# Designing a Minibinder Against a Bacterial Lectin

Target lectin: MNNVSSWSGKVYTDNPLGTSTEIEVQAGQYLTVLAKGWAKYGKEEYAIISPQGRIPRYSTDLRLSKSSLLVVINDIFQPVEGYLYKWLVPVSGVVKIVFSDNPDMYTDNTGFFDVEIYIED

Starting binder: MEKIKEKLFDFVEKILEKQENPEEKLEKFKKYFKKNFEEYSKDKRGGYNALLIALSFLFSNGYLGDKDREEVDKFVNEIHEEIKKEILQ

Predicted structure:
């Protein structure tokens, strides 16, 4: 295994500004992102948020679920979707991890995801 | 990824065994998984994503609730570590 650098931290679901890793990547490097955990978007038992985003109460179709955990590098927004494996970084910049939700939905969110990133040439 | 699918089914069977009509609920879960995730689960990324979202079926249908969260987290963490080992060898 050839790790250039790594970071781990918590990304809170009630923070629309996200979490900066303070790690700068260069275009052409490969980024791997692992996310785990479950959070809440309400008090009800069904109100679960995964790294994939809100889990629809009645939907049986995976393709309707939107990813809410994003990698942000400058103006590029890349969904994580559980994990992102050796994604070819298209622009240079500092890596930020953001939990994206509708602007009026952050007030009921609680919890965080544990996120790890690995950068390779 | 067939190992992760087997672990998922074993976990779901175990966590449902205390429920009313556990065999019926397990069969509904297996049908949901096969309908939506079986093809998707055949690669590394698909397998982990399928696991996370398939488990949401149990919460969204009310089979599991907040009292079950810790046990589900333990399982998800175990699978996470296995995938991490494969990725970071």
């Amino acid at each position: 295994m050839n790790n250039v650098s790594s970071w781990s931290g918590k990304v809170y679901t009630d923070n629309p500004l996200g979490t900066s890793t303070e790690i700068e990547v260069q275009a052409g490097q490969y980024l791997t992102v692992l996310a785990k955990g479950w959070a809440k978007y309400g008090k009800e038992e069904y109100a679960i948020i995964s790294p994939q985003g809100r889990i629809p109460r009645y939907s049986t179709d995976l393709r309707l679920s939107k990813s809410s955990l994003l990698v942000v590098i400058n103006d590029i927004f890349q969904p994580v979707e559980g994990y992102l494996y050796k994604w070819l970084v298209p622009v240079s910049g500092v890596v930020k991890i953001v939990f994206s939700d509708n602007p009026d939905m952050y007030t009921d969110n609680t919890g965080f995801f544990d996120v790890e990133i690995y950068i390779e040439d | 990824m067939e190992k992760i699918k087997e672990k998922l089914f074993d976990f779901v069977e175990k966590i449902l065994e205390k429920q009313e009509n556990p065999e019926e609920k397990l069969e509904k879960f297996k049908k949901y998984f096969k309908k939506n995730f079986e093809e998707y689960s055949k690669d590394k990324r698909g397998g982990y994503n399928a696991l996370l979202i398939a488990l949401s079926f149990l919460f969204s249908n009310g089979y599991l609730g907040d009292k079950d969260r810790e046990e589900v987290d333990k399982f998800v963490n175990e699978i996470h570590e296995e995938i991490k080992k494969e990725i970071l060898q």

All structures and binding outcomes described here were computed, not measured.

## Step 1: Phe59Arg and Asp73Ile

Binder Phe59, in helix 3, lay against target Trp38 and Ile48, while Asp73, in helix 4, grazed Trp38. With both substitutions the modelled interface deteriorated, and the starting binder remained the working design. No reliable binding arrangement emerged. A charged arginine may have suited this hydrophobic patch poorly, but neither substitution was tested alone.

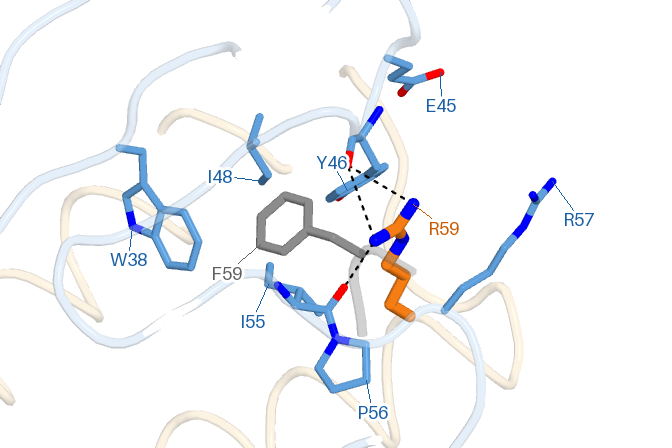
Phe59Arg near target Trp38 and Ile48, with the old side chain gray, the new one orange and target residues blue. Dashes in these pictures mark polar contacts in a single prediction; some don't hold up in repeat predictions, and the text doesn't count them.

## Step 2: Lys44Met

The binder's loop residue Lys44 hydrogen-bonded through its backbone to target Tyr83. Methionine left the modelled interface about as good as before and was not kept. It only brushed Tyr83, and several contacts elsewhere lapsed, suggesting that the bond was dispensable.

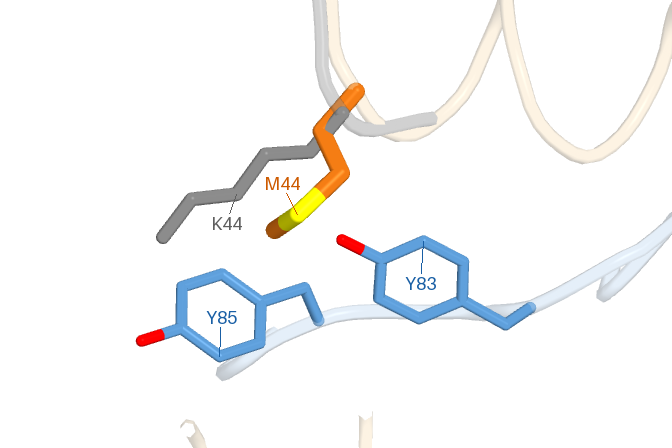
Lys44Met beside target Tyr83 and Tyr85.

## Step 3: Leu52Phe

In binder helix 3, Leu52 made only glancing contact with target Trp38, Pro51, Gln52 and Gly82. The modelled interface improved, and this variant became the working design. Phe52 rested against target Ser50, Gly53, Arg54, Ile55, Leu62 and Leu64. The larger ring probably filled space that leucine had left open, outweighing contacts lost from helix 2.

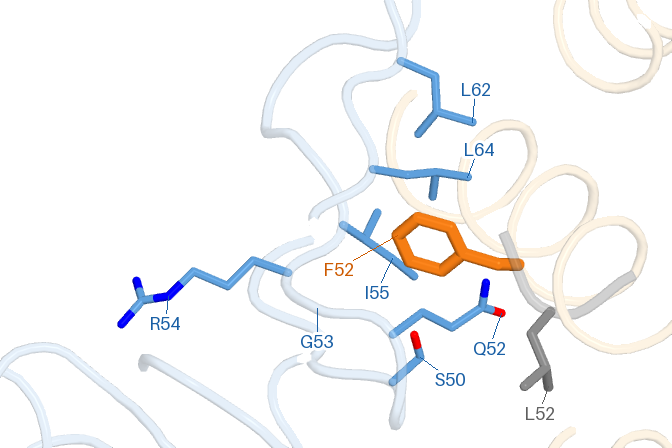
Leu52Phe among target Ser50, Gly53, Ile55 and Leu62.

## Step 4: Phe52Leu and Leu64Phe

Binder Phe52 held the broad contact just described, and loop residue Leu64 skimmed target Glu45. The pair made the modelled interface deteriorate and was discarded. Leu52 merely grazed target Ser50, and Phe64 found no lasting partner. Losing the ring at 52 was the likely cause, in agreement with step 3, although Phe64 may have contributed.

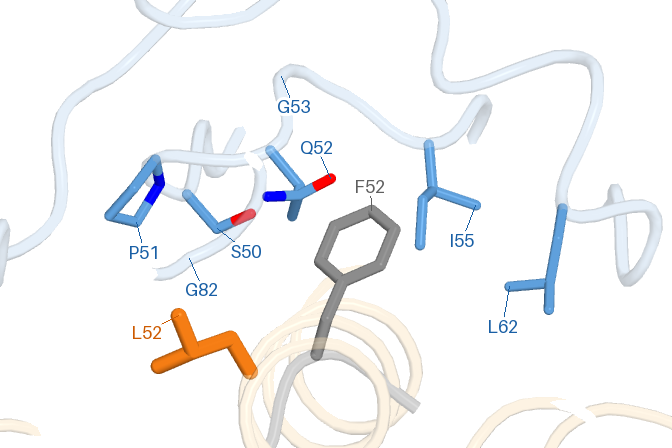
Phe52Leu near target Ser50, Gln52 and Ile55.

## Step 5: Arg45Ser and Leu51Pro

Binder Arg45, in a loop, leaned on target Glu81, whereas Leu51, in helix 3, had no consistent target contact. Together the substitutions improved the modelled interface, and both were carried forward.

Ser45 hydrogen-bonded to the backbone of target Tyr85, while Pro51 stayed out of contact. Binder Lys44, Phe52 and Asn61 gained contacts with target Tyr85, Tyr83 and Tyr58, respectively. A small serine may have let the loop approach more closely, or proline may have reshaped the helix; their effects could not be separated.

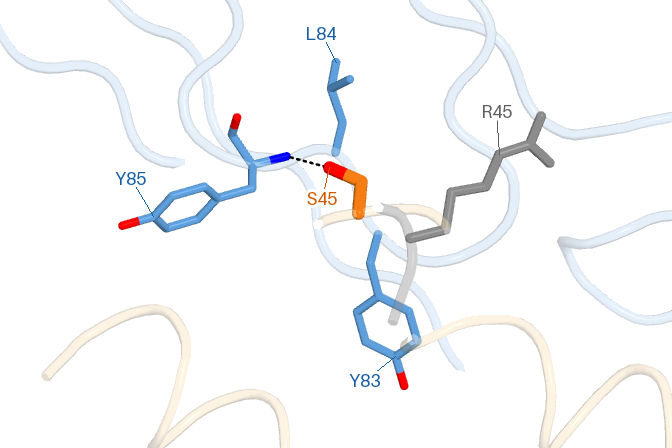
Arg45Ser near target Tyr83 and Tyr85, with the old binder laid onto the new pose.

## Step 6: Phe59Trp

Binder Phe59 now rested on target Ile48. The modelled interface was essentially unchanged by tryptophan, so phenylalanine stayed. Trp59 reached both Trp38 and Ile48 of the target, but binder Asp73 lost a hydrogen bond to Trp38, among other changes. The patch apparently accepted either aromatic ring.

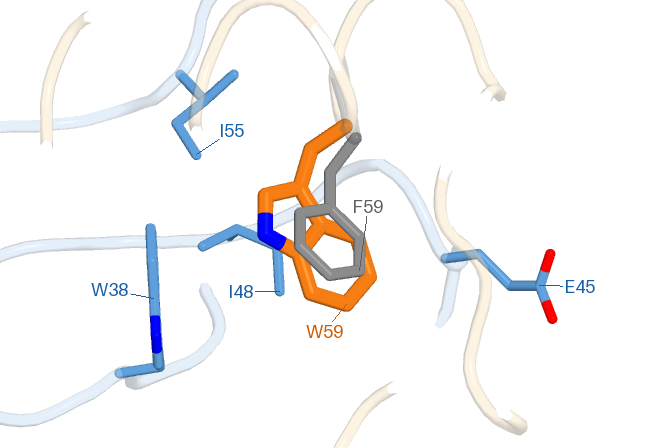
Phe59Trp beside target Trp38 and Ile48.

## Step 7: Lys35Leu and Tyr48Gln

Lys35, in binder helix 2, had no persistent partner, while Tyr48, in helix 3, lay against target Tyr83. Here the modelled interface deteriorated, and neither substitution was retained. The binder shifted, and both new residues lacked stable target contacts. Its Lys44 and Ser45 lost hold of target Tyr85, and Asn49 lost its hydrogen bond to target Gln52. Removing an aromatic anchor was a plausible cause, though Leu35 could not be excluded.

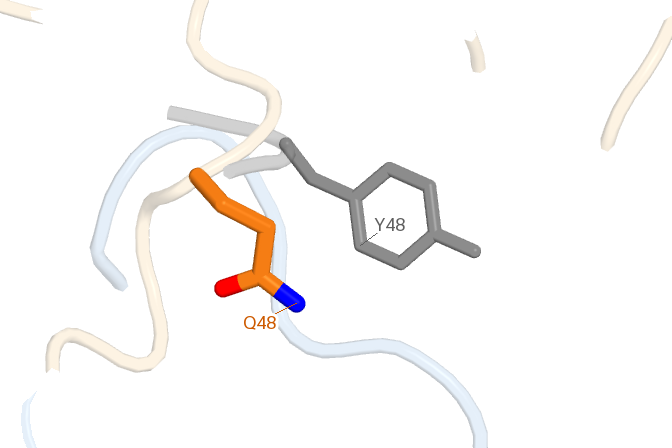
Tyr48Gln, with the old binder laid onto the new pose and no target residue close enough to draw.

## Step 8: Asn61Ser

Binder Asn61, in helix 3, touched target Tyr58. Shortening it made little difference to the modelled interface, and the working design stood. Ser61 lost that contact, while binder Asn49 gained a hydrogen bond to target Glu81. The Tyr58 contact seemed to matter little.

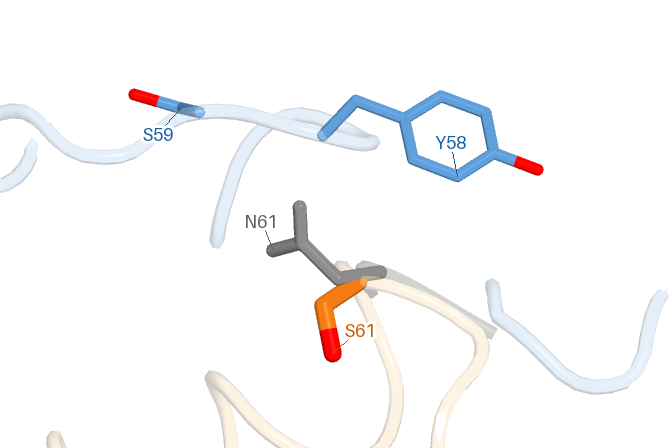
Asn61Ser near target Tyr58 and Ser59.

## Step 9: Val76Thr

Val76, in binder helix 4, sat against target Trp38. Threonine improved the modelled interface and entered the working design. It preserved the packing and added a hydrogen bond to Trp38. Threonine resembles valine in shape but carries a hydroxyl, which probably supplied a polar partner without disturbing the fit. Hydrogen bonds also appeared from binder Asn49 to target Glu81 and from binder Ser60 to target Arg57.

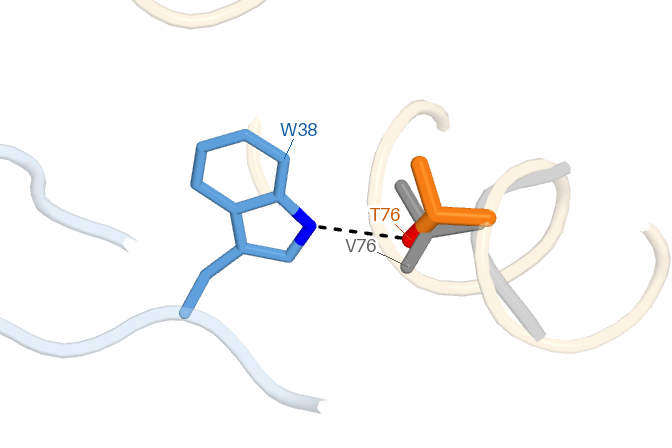
Val76Thr beside target Trp38.

## Step 10: Glu39Ile and Tyr40Glu

In binder helix 2, Glu39 contacted target Leu62 and Tyr40 hydrogen-bonded to target Glu81. The modelled interface held level, and the pair was not adopted. Ile39 had no regular partner, and Glu40 placed a negative charge near Glu81. These contacts did not explain why the apparent losses cost so little.

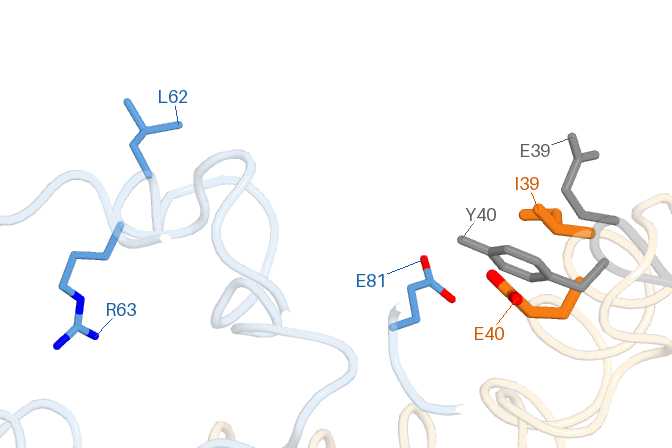
Glu39Ile and Tyr40Glu near target Leu62, Arg63 and Glu81.

## Step 11: His80Glu

Binder His80, in helix 4, nestled against target Leu34, Ala35, Lys36 and Tyr83, and hydrogen-bonded to Tyr83. With glutamate, the modelled interface deteriorated, so histidine was retained. Glu80 touched only Lys36 and Tyr83 and lacked the hydrogen bond. The nearby positive lysine apparently could not compensate for the lost ring.

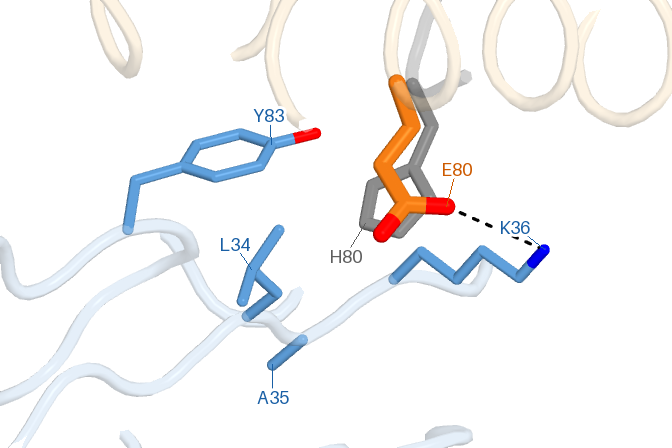
His80Glu among target Leu34, Ala35, Lys36 and Tyr83.

## Step 12: Glu39Ile

Binder Glu39, which touched target Leu62, was now replaced alone. The modelled interface showed no clear change, and glutamate stayed. Ile39 again made no sustained contact, supporting a minor role for this position.

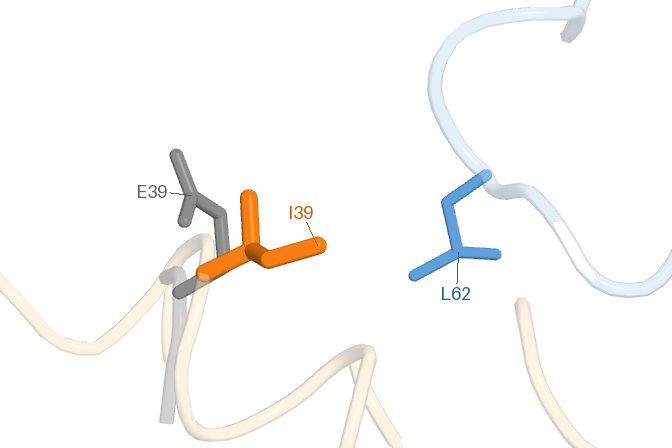
Glu39Ile near target Leu62.

## Step 13: Tyr32Ser

Tyr32, in binder helix 2, lay on target Thr60. Serine gave a comparable modelled interface and was set aside. Ser32 contacted target Leu62 instead, while binder Glu39 lost its contact there. This region apparently did not require a large ring.

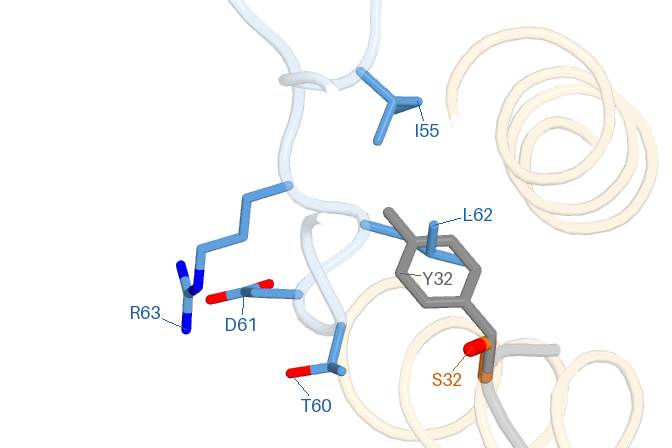
Tyr32Ser near target Thr60 and Leu62.

## Step 14: His80Gln

Binder His80 still spanned target Leu34, Ala35, Lys36 and Tyr83. The modelled interface deteriorated with glutamine, which was rejected. Gln80 kept the hydrogen bond to Tyr83 but, like glutamate, lost Leu34 and Ala35. Because a neutral, hydrogen-bonding replacement also fell short, histidine's advantage probably lay in the packing of its flat ring.

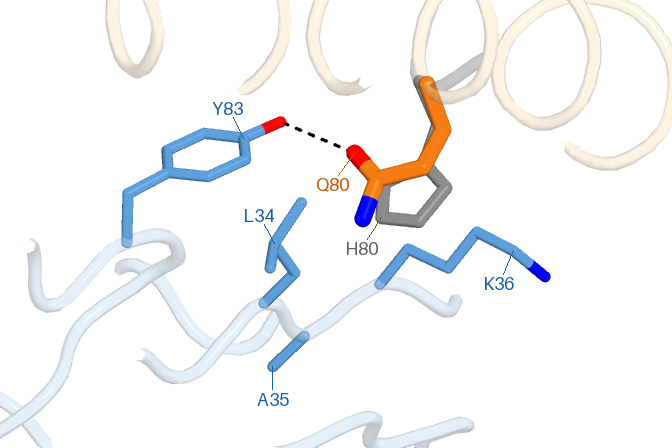
His80Gln among target Leu34, Ala35, Lys36 and Tyr83.

## Step 15: Ser56Phe

Ser56, in binder helix 3, lightly touched target Trp38, Ser50, Gly53 and Ile55. The modelled interface neither improved nor deteriorated appreciably, and serine remained. Phe56 reached target Ile48, Ile49 and Arg54, but binder Ser60 lost its contacts with target Ile55 and Arg57. Gains and losses may have cancelled.

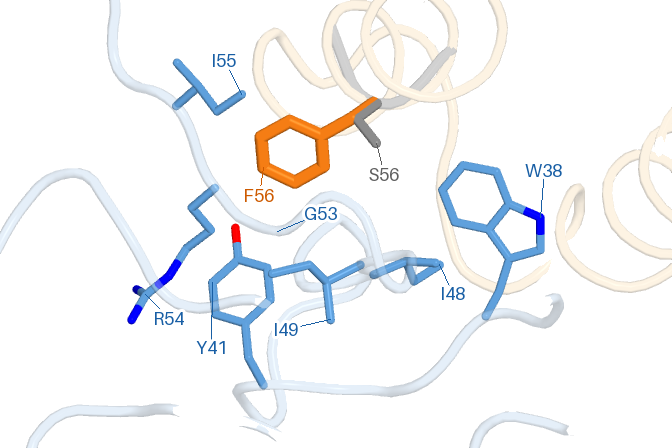
Ser56Phe near target Ile48, Ile49 and Arg54.

## Step 16: Lys84Ser

Binder Lys84, in helix 4, lay against target Leu34 and formed a salt bridge with target Glu116. Serine left the modelled interface much the same and was not carried forward. Ser84 just brushed Leu34, which binder Leu88 now contacted. The salt bridge seemed to contribute little, perhaps because water competes for such charges.

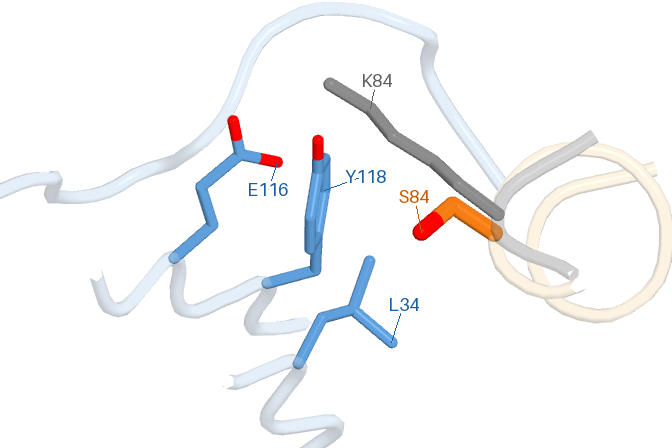
Lys84Ser near target Leu34 and Glu116.

## What the target wants from a binder

The best design came from step 9 and carried Arg45Ser, Leu51Pro, Leu52Phe and Val76Thr. Its modelled interface was far better than the starting one and was predicted with confidence.

Final binder: MEKIKEKLFDFVEKILEKQENPEEKLEKFKKYFKKNFEEYSKDKSGGYNAPFIALSFLFSNGYLGDKDREEVDKFTNEIHEEIKKEILQ

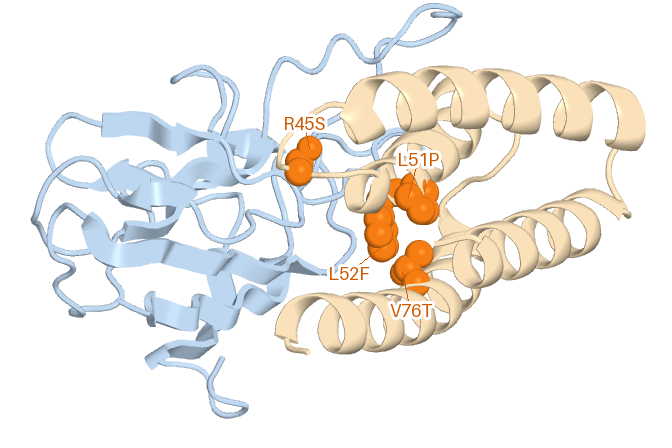
The final complex, with the target pale blue, the binder pale orange and side chains that differ from the start as orange spheres.

The predictions favored rings around target Tyr83: binder Phe52, which finally lay against Tyr83 and target Gln52; His80, which also covered target Leu34 through Lys36; and probably Tyr48. Binder Asn49, never varied, supplied hydrogen bonds to target Gln52, Glu81 and the adjoining backbone. At target Trp38, the predictions favored a compact hydroxyl-bearing residue at binder position 76 and accepted either phenylalanine or tryptophan at 59. Ser45 and Pro51 were favored as a pair, although neither was a clear contact in the final model.

Binder positions 32, 39, 40, 44, 56, 61 and 84 tolerated the replacements tried, without predicted gain. The changes to avoid, according to the predictions, were leucine at 52, glutamate or glutamine at 80, and the combinations Phe59Arg with Asp73Ile and Lys35Leu with Tyr48Gln.